Supplementary Note: Serial side-chain replacements in a nanobody directed at a DUF192 domain-containing protein

The target is a DUF192 domain-containing protein from an unclassified member of Candidatus Micrarchaeota, and the binder is a nanobody.

Target sequence: MVQVRKKANKRVLWPYCATASTHFRKMKGIMFKKAFEPLLFDFDEEGTRRNAIHSFFCPQFDAVFLDSSKKIVDVIPQIKPWNPFIVPAKPARYLIETPAGDAKRVRVKIGMQLEWK

Starting binder sequence: QVQLVESGGGSVQAGGSLRLSCAASGSTSTEAIFGWFRQAPGKEREGVAALSTDDGETYYANSVKGRFTVSLDNAKNTVYLQMNSLKPEDTALYYCAALVRLKLGGGDTELKAYWGQGTQVTVSA

Here is the predicted structure of the unmutated complex.
């Protein structure tokens, strides 16, 4: 569990965010779950198609993609289930998956710098 | 490319068993999720069971836990759904699905989903 904050002013976006450490667990993260805590992924390398995700067997969720400097580069809200191929618009190193609507609630924006500990 | 051929559907009385098979052919990958979903008339698609090929971890909908078992025969590239203690509520068209990571060249990959035409399971009271 880590706390995710906006770097500029330390505003807490997610006080409790689960972490996933392996690439294959990223394909499975929220499958078959109705409710889940925000989940932080590290893709190991920055990229677009190589870091694509899916929503098969998943509840609806928001995806927040970040580059290697932990800057938000793409926000895809309200991802519906049964989508096989969801690609970040710009190269991303990290992903935060949240319950649908949560990205808007915490007011994330492309270009926002995040941090976590 | 992956092609999926489903079999094993049919009619059975409540309390009975069926075994569905899903033979996968084409490009192999160690990064795949195989699963089953179903759809009854007038209802939304429902995930039933899934299996991850990287670690063998399995997943089940609450409505089928303890009654259904998903498994993989690596040698035959075939995913099975053993359905025991069947109920009329299990009546649906059952689909096999595969989520695979395909190599595109130059180090890039792509996730692709495949599914078959479905096999009917009918459970009478």
């Amino acid at each position: 569990m880590v706390q995710v904050r906006k770097k500029a002013n330390k505003r807490v976006l997610w006080p409790y965010c689960a972490t996933a450490s392996t690439h294959f667990r990223k394909m499975k993260g929220i499958m078959f779950k109705k409710a889940f805590e925000p989940l932080l992924f590290d893709f190991d390398e920055e990229g677009t198609r190589r870091n694509a995700i899916h929503s098969f067997f998943c509840p609806q969720f928001d995806a927040v993609f970040l580059d290697s400097s932990k800057k938000i580069v793409d926000v895809i809200p309200q991802i519906k289930p049964w989508n096989p191929f969801i690609v970040p618009a710009k190269p991303a190193r990290y992903l935060i998956e949240t319950p649908a609507g949560d990205a808007k609630r915490v007011r994330v924006k492309i270009g926002m710098q995040l941090e976590w500990k | 490319q992956v092609q999926l051929v489903e079999s094993g559907g049919g009619s059975v009385q409540a309390g009975g068993s069926l075994r569905l098979s899903c033979a996968a052919s084409g490009s192999t990958s160690t990064e795949a999720i195989f699963g089953w979903f179903r759809q009854a008339p007038g209802k939304e698609r429902e995930g039933v069971a899934a299996l991850s090929t990287d670690d063998g971890e399995t997943y089940y909908a609450n409505s089928v836990k303890g009654r259904f078992t998903v498994s993989l025969d690596n040698a035959k590239n075939t995913v099975y759904l053993q359905m025991n203690s069947l109920k009329p509520e299990d009546t649906a068209l059952y689909y096999c699905a595969a989520l695979v990571r395909l190599k595109l060249g130059g180090g890039d990959t792509e996730l692709k989903a495949y599914w078959g035409q479905g096999t009917q399971v009918t459970v009478s009271a």

Every structure and every change in binding described here is computed, not measured at the bench. Residues are numbered sequentially along each chain as shown, not by an antibody numbering scheme.

The first candidate carries Y59V in CDR2 plus L111Y in CDR3. It is a far poorer predicted binder than the starting design, which remains the template. In the template, Y59 lies against the target's K28, M31 and F32, while L111 rests on the target's A52, I53 and F85. With both replacements the model no longer settles on a placement, so no new contacts can be read. One possible reason is that tyrosine brings bulk and a polar hydroxyl to a largely nonpolar patch at 111.

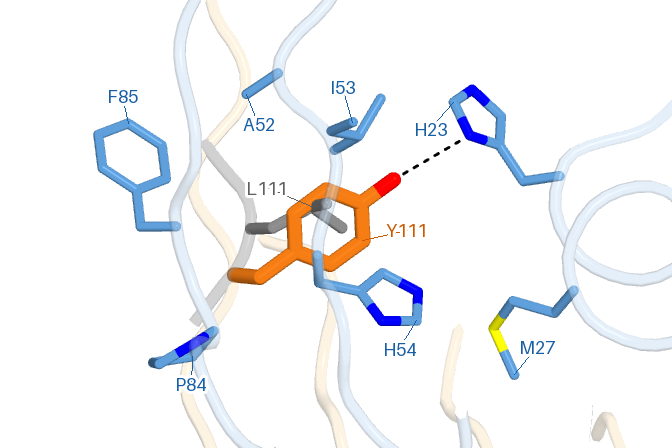
Close-up of L111Y (old side chain gray, new one orange, target residues blue), with the target's H23, M27, A52, I53, H54, P84 and F85 drawn. These views use one predicted model apiece and draw its polar contacts as dashes; the text counts only contacts that most of the models share.

The next candidate combines T109L + L111M, both in CDR3. It is a better predicted binder and becomes the new template, carrying both replacements forward. T109 makes only marginal contact with the target's R49 and R50, whereas L109 lies firmly against R50. M111 keeps the contacts of L111 with A52, I53 and F85 and adds the target's M27. Nearby, the binder's E110 gains a salt bridge with R49. The extra nonpolar surface probably helps, though the two replacements cannot be credited separately.

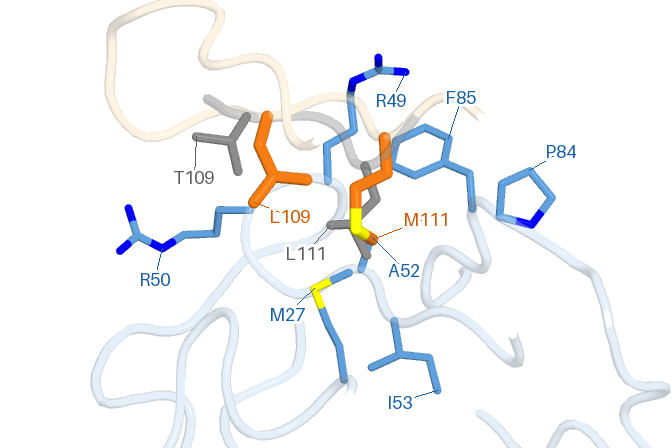
Close-up of T109L and L111M, with the target's M27, R49, R50, A52, I53, P84 and F85 drawn.

D55E in CDR2 joins L99F + L109D in CDR3 in the following candidate. This is a far poorer predicted binder, and the template stands. There, D55 forms a salt bridge with the target's K28, L99 sits among M27, H54, F56 and P84, and L109 covers R50. The triple variant has no reliable predicted placement. Charge alone would favor both E55 near K28 and D109 near R50, so the contacts do not explain the size of the loss.

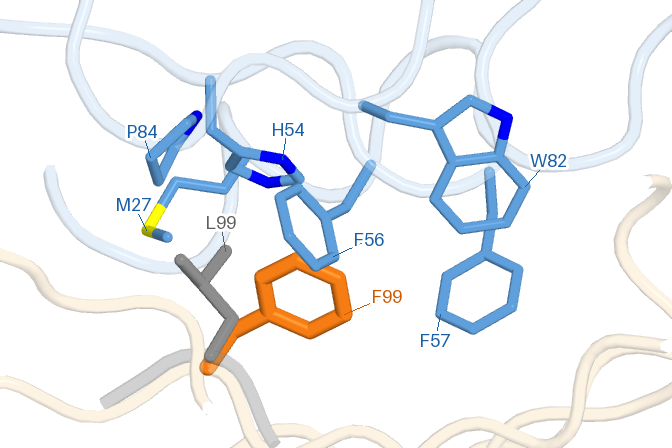
Close-up of L99F, the variant laid onto the template's pose, with the target's M27, H54, F56, F57, W82 and P84 drawn.

Three CDR3 replacements come next: R101Q + L104M + E110D. The candidate is a far poorer predicted binder, leaving the template unchanged. R101 and L104 have only glancing contact with the target's F24 and R49, respectively, but E110 both pairs with R49 and lies against F85. Again the model finds no dependable placement. Aspartate keeps the negative charge on a shorter side chain, which may not serve both of E110's partners.

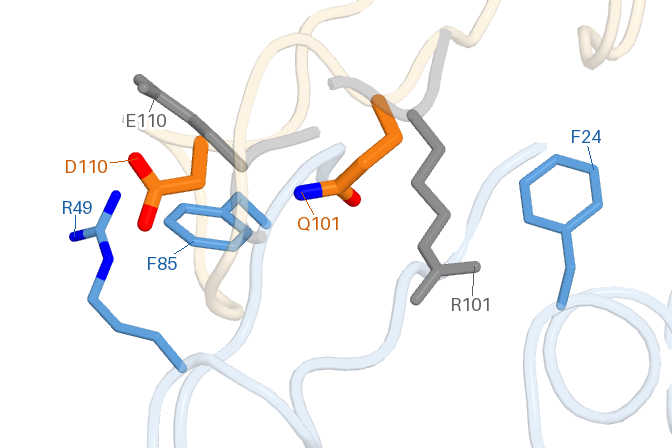
Close-up of R101Q and E110D, the variant laid onto the template's pose, with the target's F24, R49 and F85 drawn.

R101I + L102N, neighbors in CDR3, define the next candidate, which is a poorer predicted binder; the template is kept. I101 gains contact with the target's H23 and M27, while position 102 has no lasting target contact before or after. The whole pose shifts, however: the binder's F37 gains F56 and F57, but R45 leaves W82 and Y59 leaves K28. The new nonpolar contacts may not repay those losses.

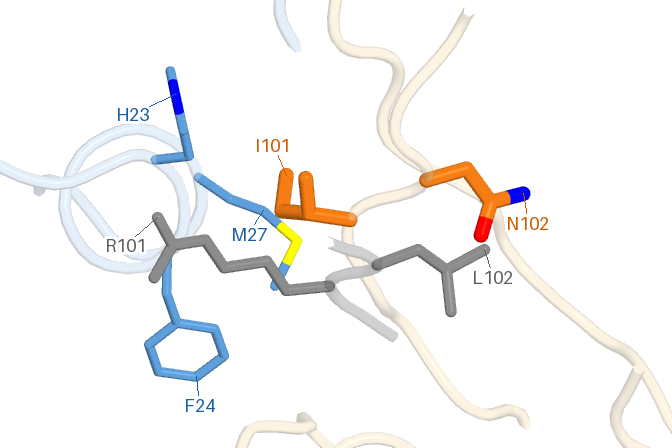
Close-up of R101I and L102N, the old binder laid onto the new pose, with the target's H23, F24 and M27 drawn.

The candidate with R101I + L109I, also in CDR3, is likewise a poorer predicted binder than the template, which does not change. I101 again meets the target's H23 and M27, and I109 exchanges R50 for H23. The pose moves much as before, with R45 losing W82 and Y59 losing K28. Isoleucine is as nonpolar as leucine, so hydrophobicity at 109 does not account for the result.

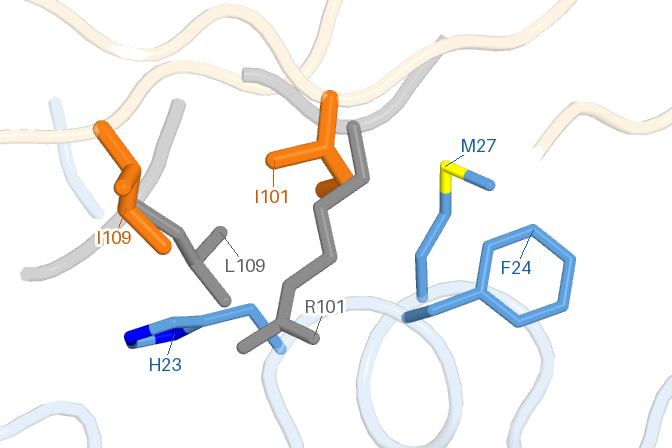
Close-up of R101I and L109I, the old binder laid onto the new pose, with the target's H23, F24 and M27 drawn.

E57Y in CDR2 is paired with A113G in CDR3. The pair gives a poorer predicted binder, and the template holds. E57 forms a salt bridge with the target's K28; Y57 lies on F32 instead. A113 touches F56 and P84, whereas G113 retains only a backbone-to-backbone hydrogen bond with P84. The pose also shifts, and F37 trades W82 for F57. Giving up a negative charge opposite K28 is a likely cost.

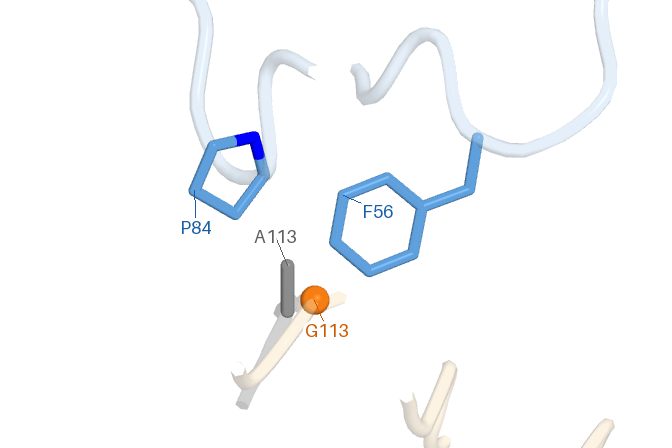
Close-up of A113G, the old binder laid onto the new pose, with the target's F56 and P84 drawn.

One replacement in each CDR follows: E31F + S52T + D108L. The candidate is a far poorer predicted binder, so the template is retained. E31 rests on the target's F24, but F31 finds no lasting partner. T52 makes firmer contact with K28 than S52 does, and L108 only grazes R49. Elsewhere, L99 loses M27 and L109 loses R50. A phenylalanine left without a partner may be costly because its nonpolar ring stays exposed to water.

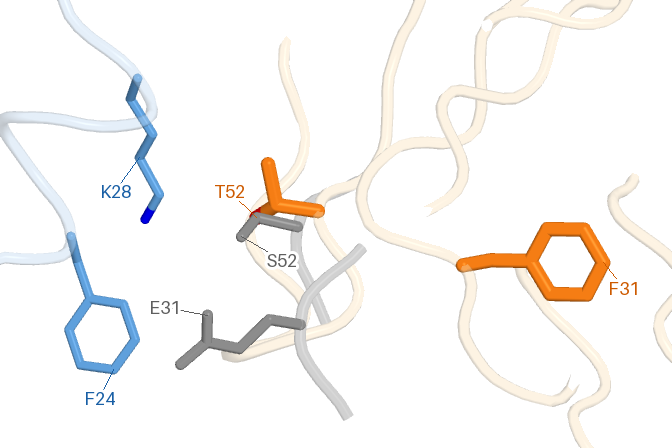
Close-up of E31F and S52T, with the target's F24 and K28 drawn.

G35M in CDR1 and D108E in CDR3 make up another candidate. This one is a poorer predicted binder, and the template carries on. M35 gains contact with the target's F56 and F57, where G35 has little. E108, by contrast, ends up beside the target's E45, while the shifted pose costs R45 its contact with W82 and Y59 its contact with K28. Repulsion between the two glutamates plausibly contributes.

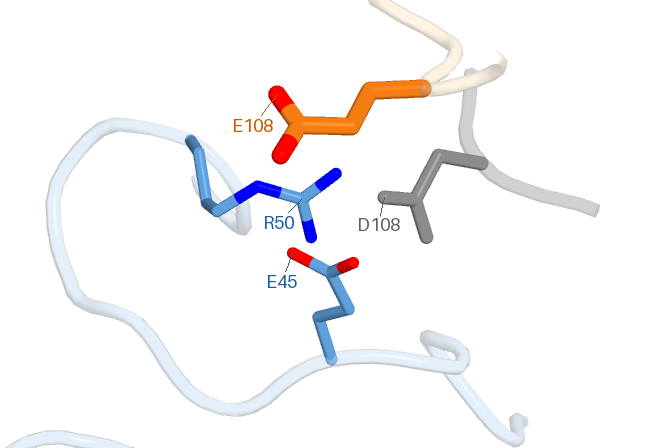
Close-up of D108E, the old binder laid onto the new pose, with the target's E45 and R50 drawn.

Next are D55W in CDR2 and A113V in CDR3. Together they yield a far poorer predicted binder, and the template is not replaced. D55 pairs with the target's K28, and A113 fits against F56 and P84. The variant has no trustworthy placement, so its contacts cannot be compared. Tryptophan cannot form the salt bridge that D55 makes, a probable part of the loss.

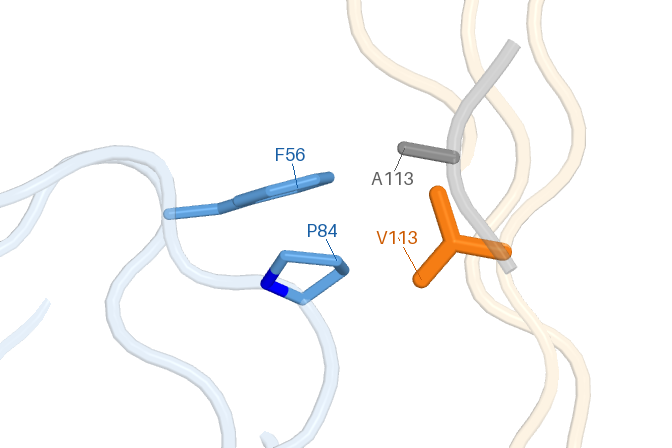
Close-up of A113V, with the target's F56 and P84 drawn.

S52F in CDR2 accompanies R101I in CDR3. The result is a better predicted binder and the new template, with both replacements added to L109 and M111. S52 merely brushes the target's F24 and K28; F52 lies against both and M31 too. I101 now rests on F24. L109 gains a backbone-to-backbone hydrogen bond with R49, although E110 loses F85. The larger nonpolar surface of F52 probably helps, but R101I arrives with it and the two effects are not separated.

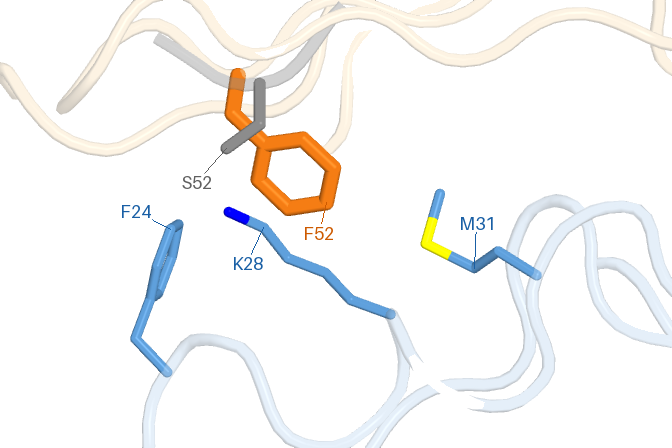
Close-up of S52F, with the target's F24, K28 and M31 drawn.

A32L in CDR1 is joined by G107R in CDR3. The candidate is a far poorer predicted binder, and the template is unaltered. Both original residues are small and touch the target only lightly, A32 at F24 and G107 at R50. No reliable placement emerges for the variant. Arginine at 107 would bring a positive charge toward the target's own R50, a likely source of repulsion.

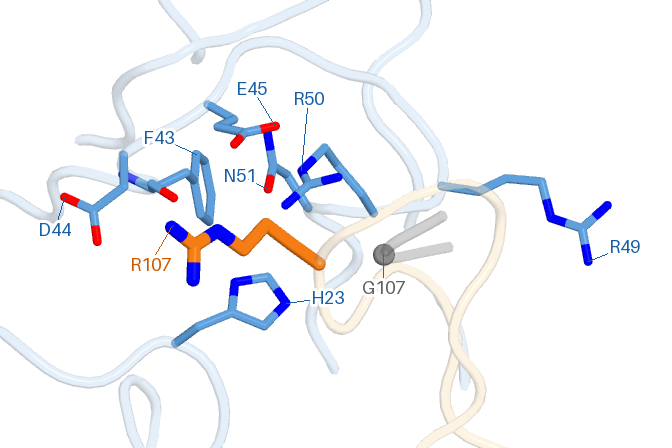
Close-up of G107R, the variant laid onto the template's pose, with the target's H23, F43, D44, E45, R49, R50 and N51 drawn.

I101R, which restores the starting residue, is combined with L109T in CDR3. This is a poorer predicted binder, and the template remains in place. R101 still contacts the target's F24. T109 makes a side-chain hydrogen bond to the backbone of R49, but the backbone-to-backbone bond and the contact with R50 disappear, as does D108's contact with R49. The smaller, more polar threonine may simply cover less of the target.

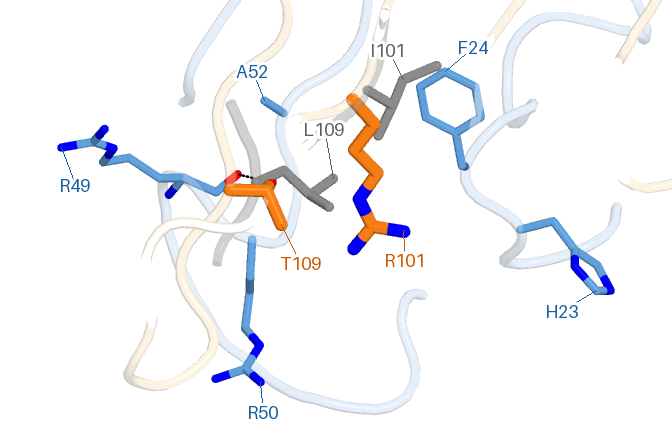
Close-up of I101R and L109T, with the target's H23, F24, R49, R50 and A52 drawn.

A32K in CDR1 and D108Y in CDR3 form the next pair. The candidate is a far poorer predicted binder, and the template persists. K32 has no lasting target contact, whereas Y108 still lies on the target's R49, as D108 does. The backbone hydrogen bonds from G106 to R50 and between L109 and R49 are both lost. Replacing an acid beside R49 with a neutral residue removes a favorable charge, which may contribute.

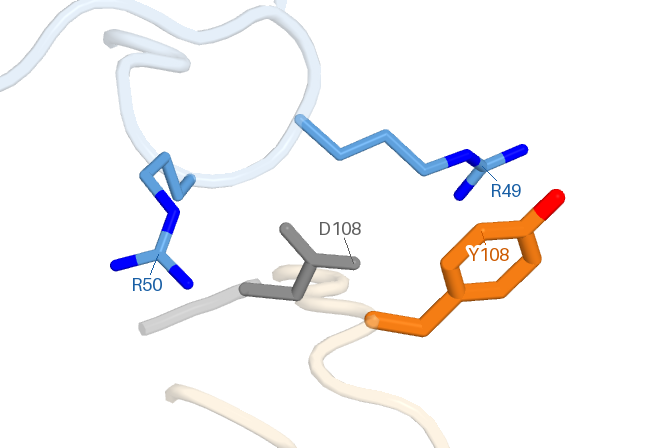
Close-up of D108Y, with the target's R49 and R50 drawn.

Y59E in CDR2 is introduced with L102N + L109I in CDR3. The candidate is a better predicted binder and becomes the template, carrying all three forward. E59 adds a salt bridge with the target's K28 and keeps the contact with F32. N102, like L102, has no lasting target contact. I109 leaves R49 and R50 for R25 and A52, and M111 also reaches R25. D55 loses its salt bridge with K28. The new acid opposite a lysine is a plausible benefit, but no variant isolates it.

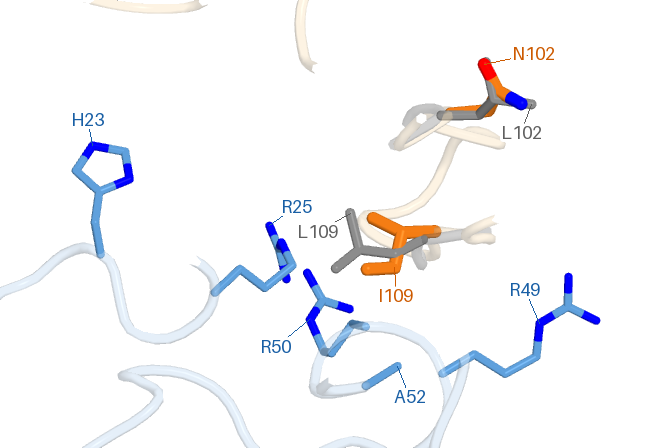
Close-up of L102N and L109I, with the target's H23, R25, R49, R50 and A52 drawn.

D54S in CDR2 and I101F in CDR3 are tested together. As a predicted binder, the candidate is about equal to the template, which is kept. D54 forms a salt bridge with the target's K26, which S54 only brushes. I101 barely meets R25, and F101 has no lasting contact. Neighboring acids may soften the loss of one charge near K26.

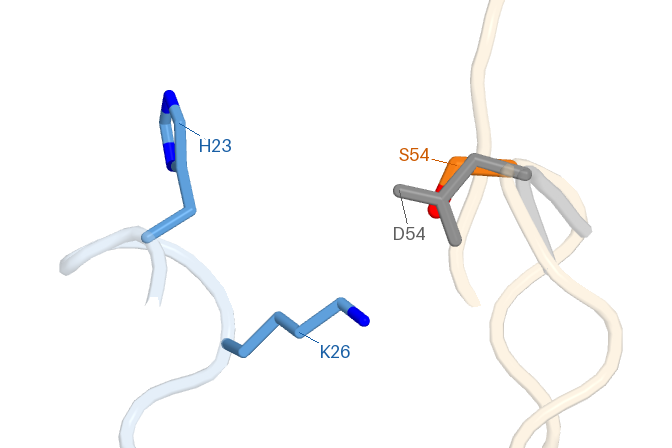
Close-up of D54S, with the target's H23 and K26 drawn.

The best design overall is therefore the template carrying S52F, Y59E, R101I, L102N, T109I and L111M relative to the start. It is a far better predicted binder than the starting design.

Best design sequence: QVQLVESGGGSVQAGGSLRLSCAASGSTSTEAIFGWFRQAPGKEREGVAALFTDDGETEYANSVKGRFTVSLDNAKNTVYLQMNSLKPEDTALYYCAALVINKLGGGDIEMKAYWGQGTQVTVSA

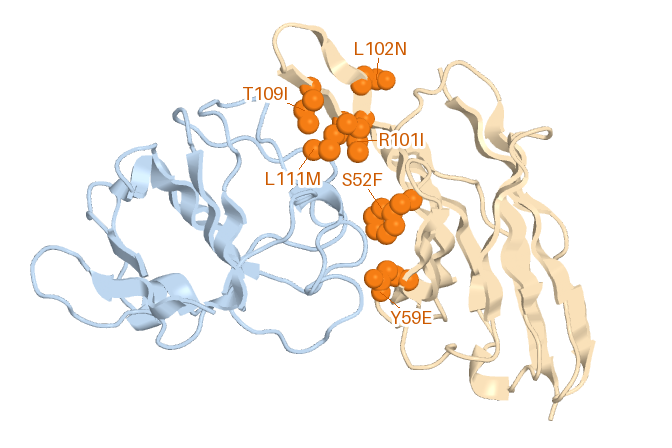
The whole complex, target pale blue and binder pale orange, with the side chains that differ from the start shown as orange spheres.

The predictions favor a binder that sets acids against the target's K26 and K28. In the best design D54 and D55 pair with K26, and E57 and E59 with K28. Candidates altering D55 or E57 are all poorer, though always with other replacements; D54 appears more tolerant. Position 52 favors a phenylalanine against K26 and M31. In CDR3, position 111 favors methionine, which reaches R25, A52, I53, H54 and F85, while tyrosine fares poorly there. Position 109 favors a nonpolar side chain, but isoleucine appears in both a better and a poorer candidate, so its partners matter. L99 and A113, set around F56 and P84, are best left alone on present evidence, as is D108 beside R49. F37, R45 and W115 contact W82 or F56 and are never varied. What to avoid is added positive charge near R50, an acid close to E45, and larger side chains at 31, 32 or 35, each of which appears only in poorer candidates. Because every candidate combines replacements, these remain predicted preferences, not isolated effects.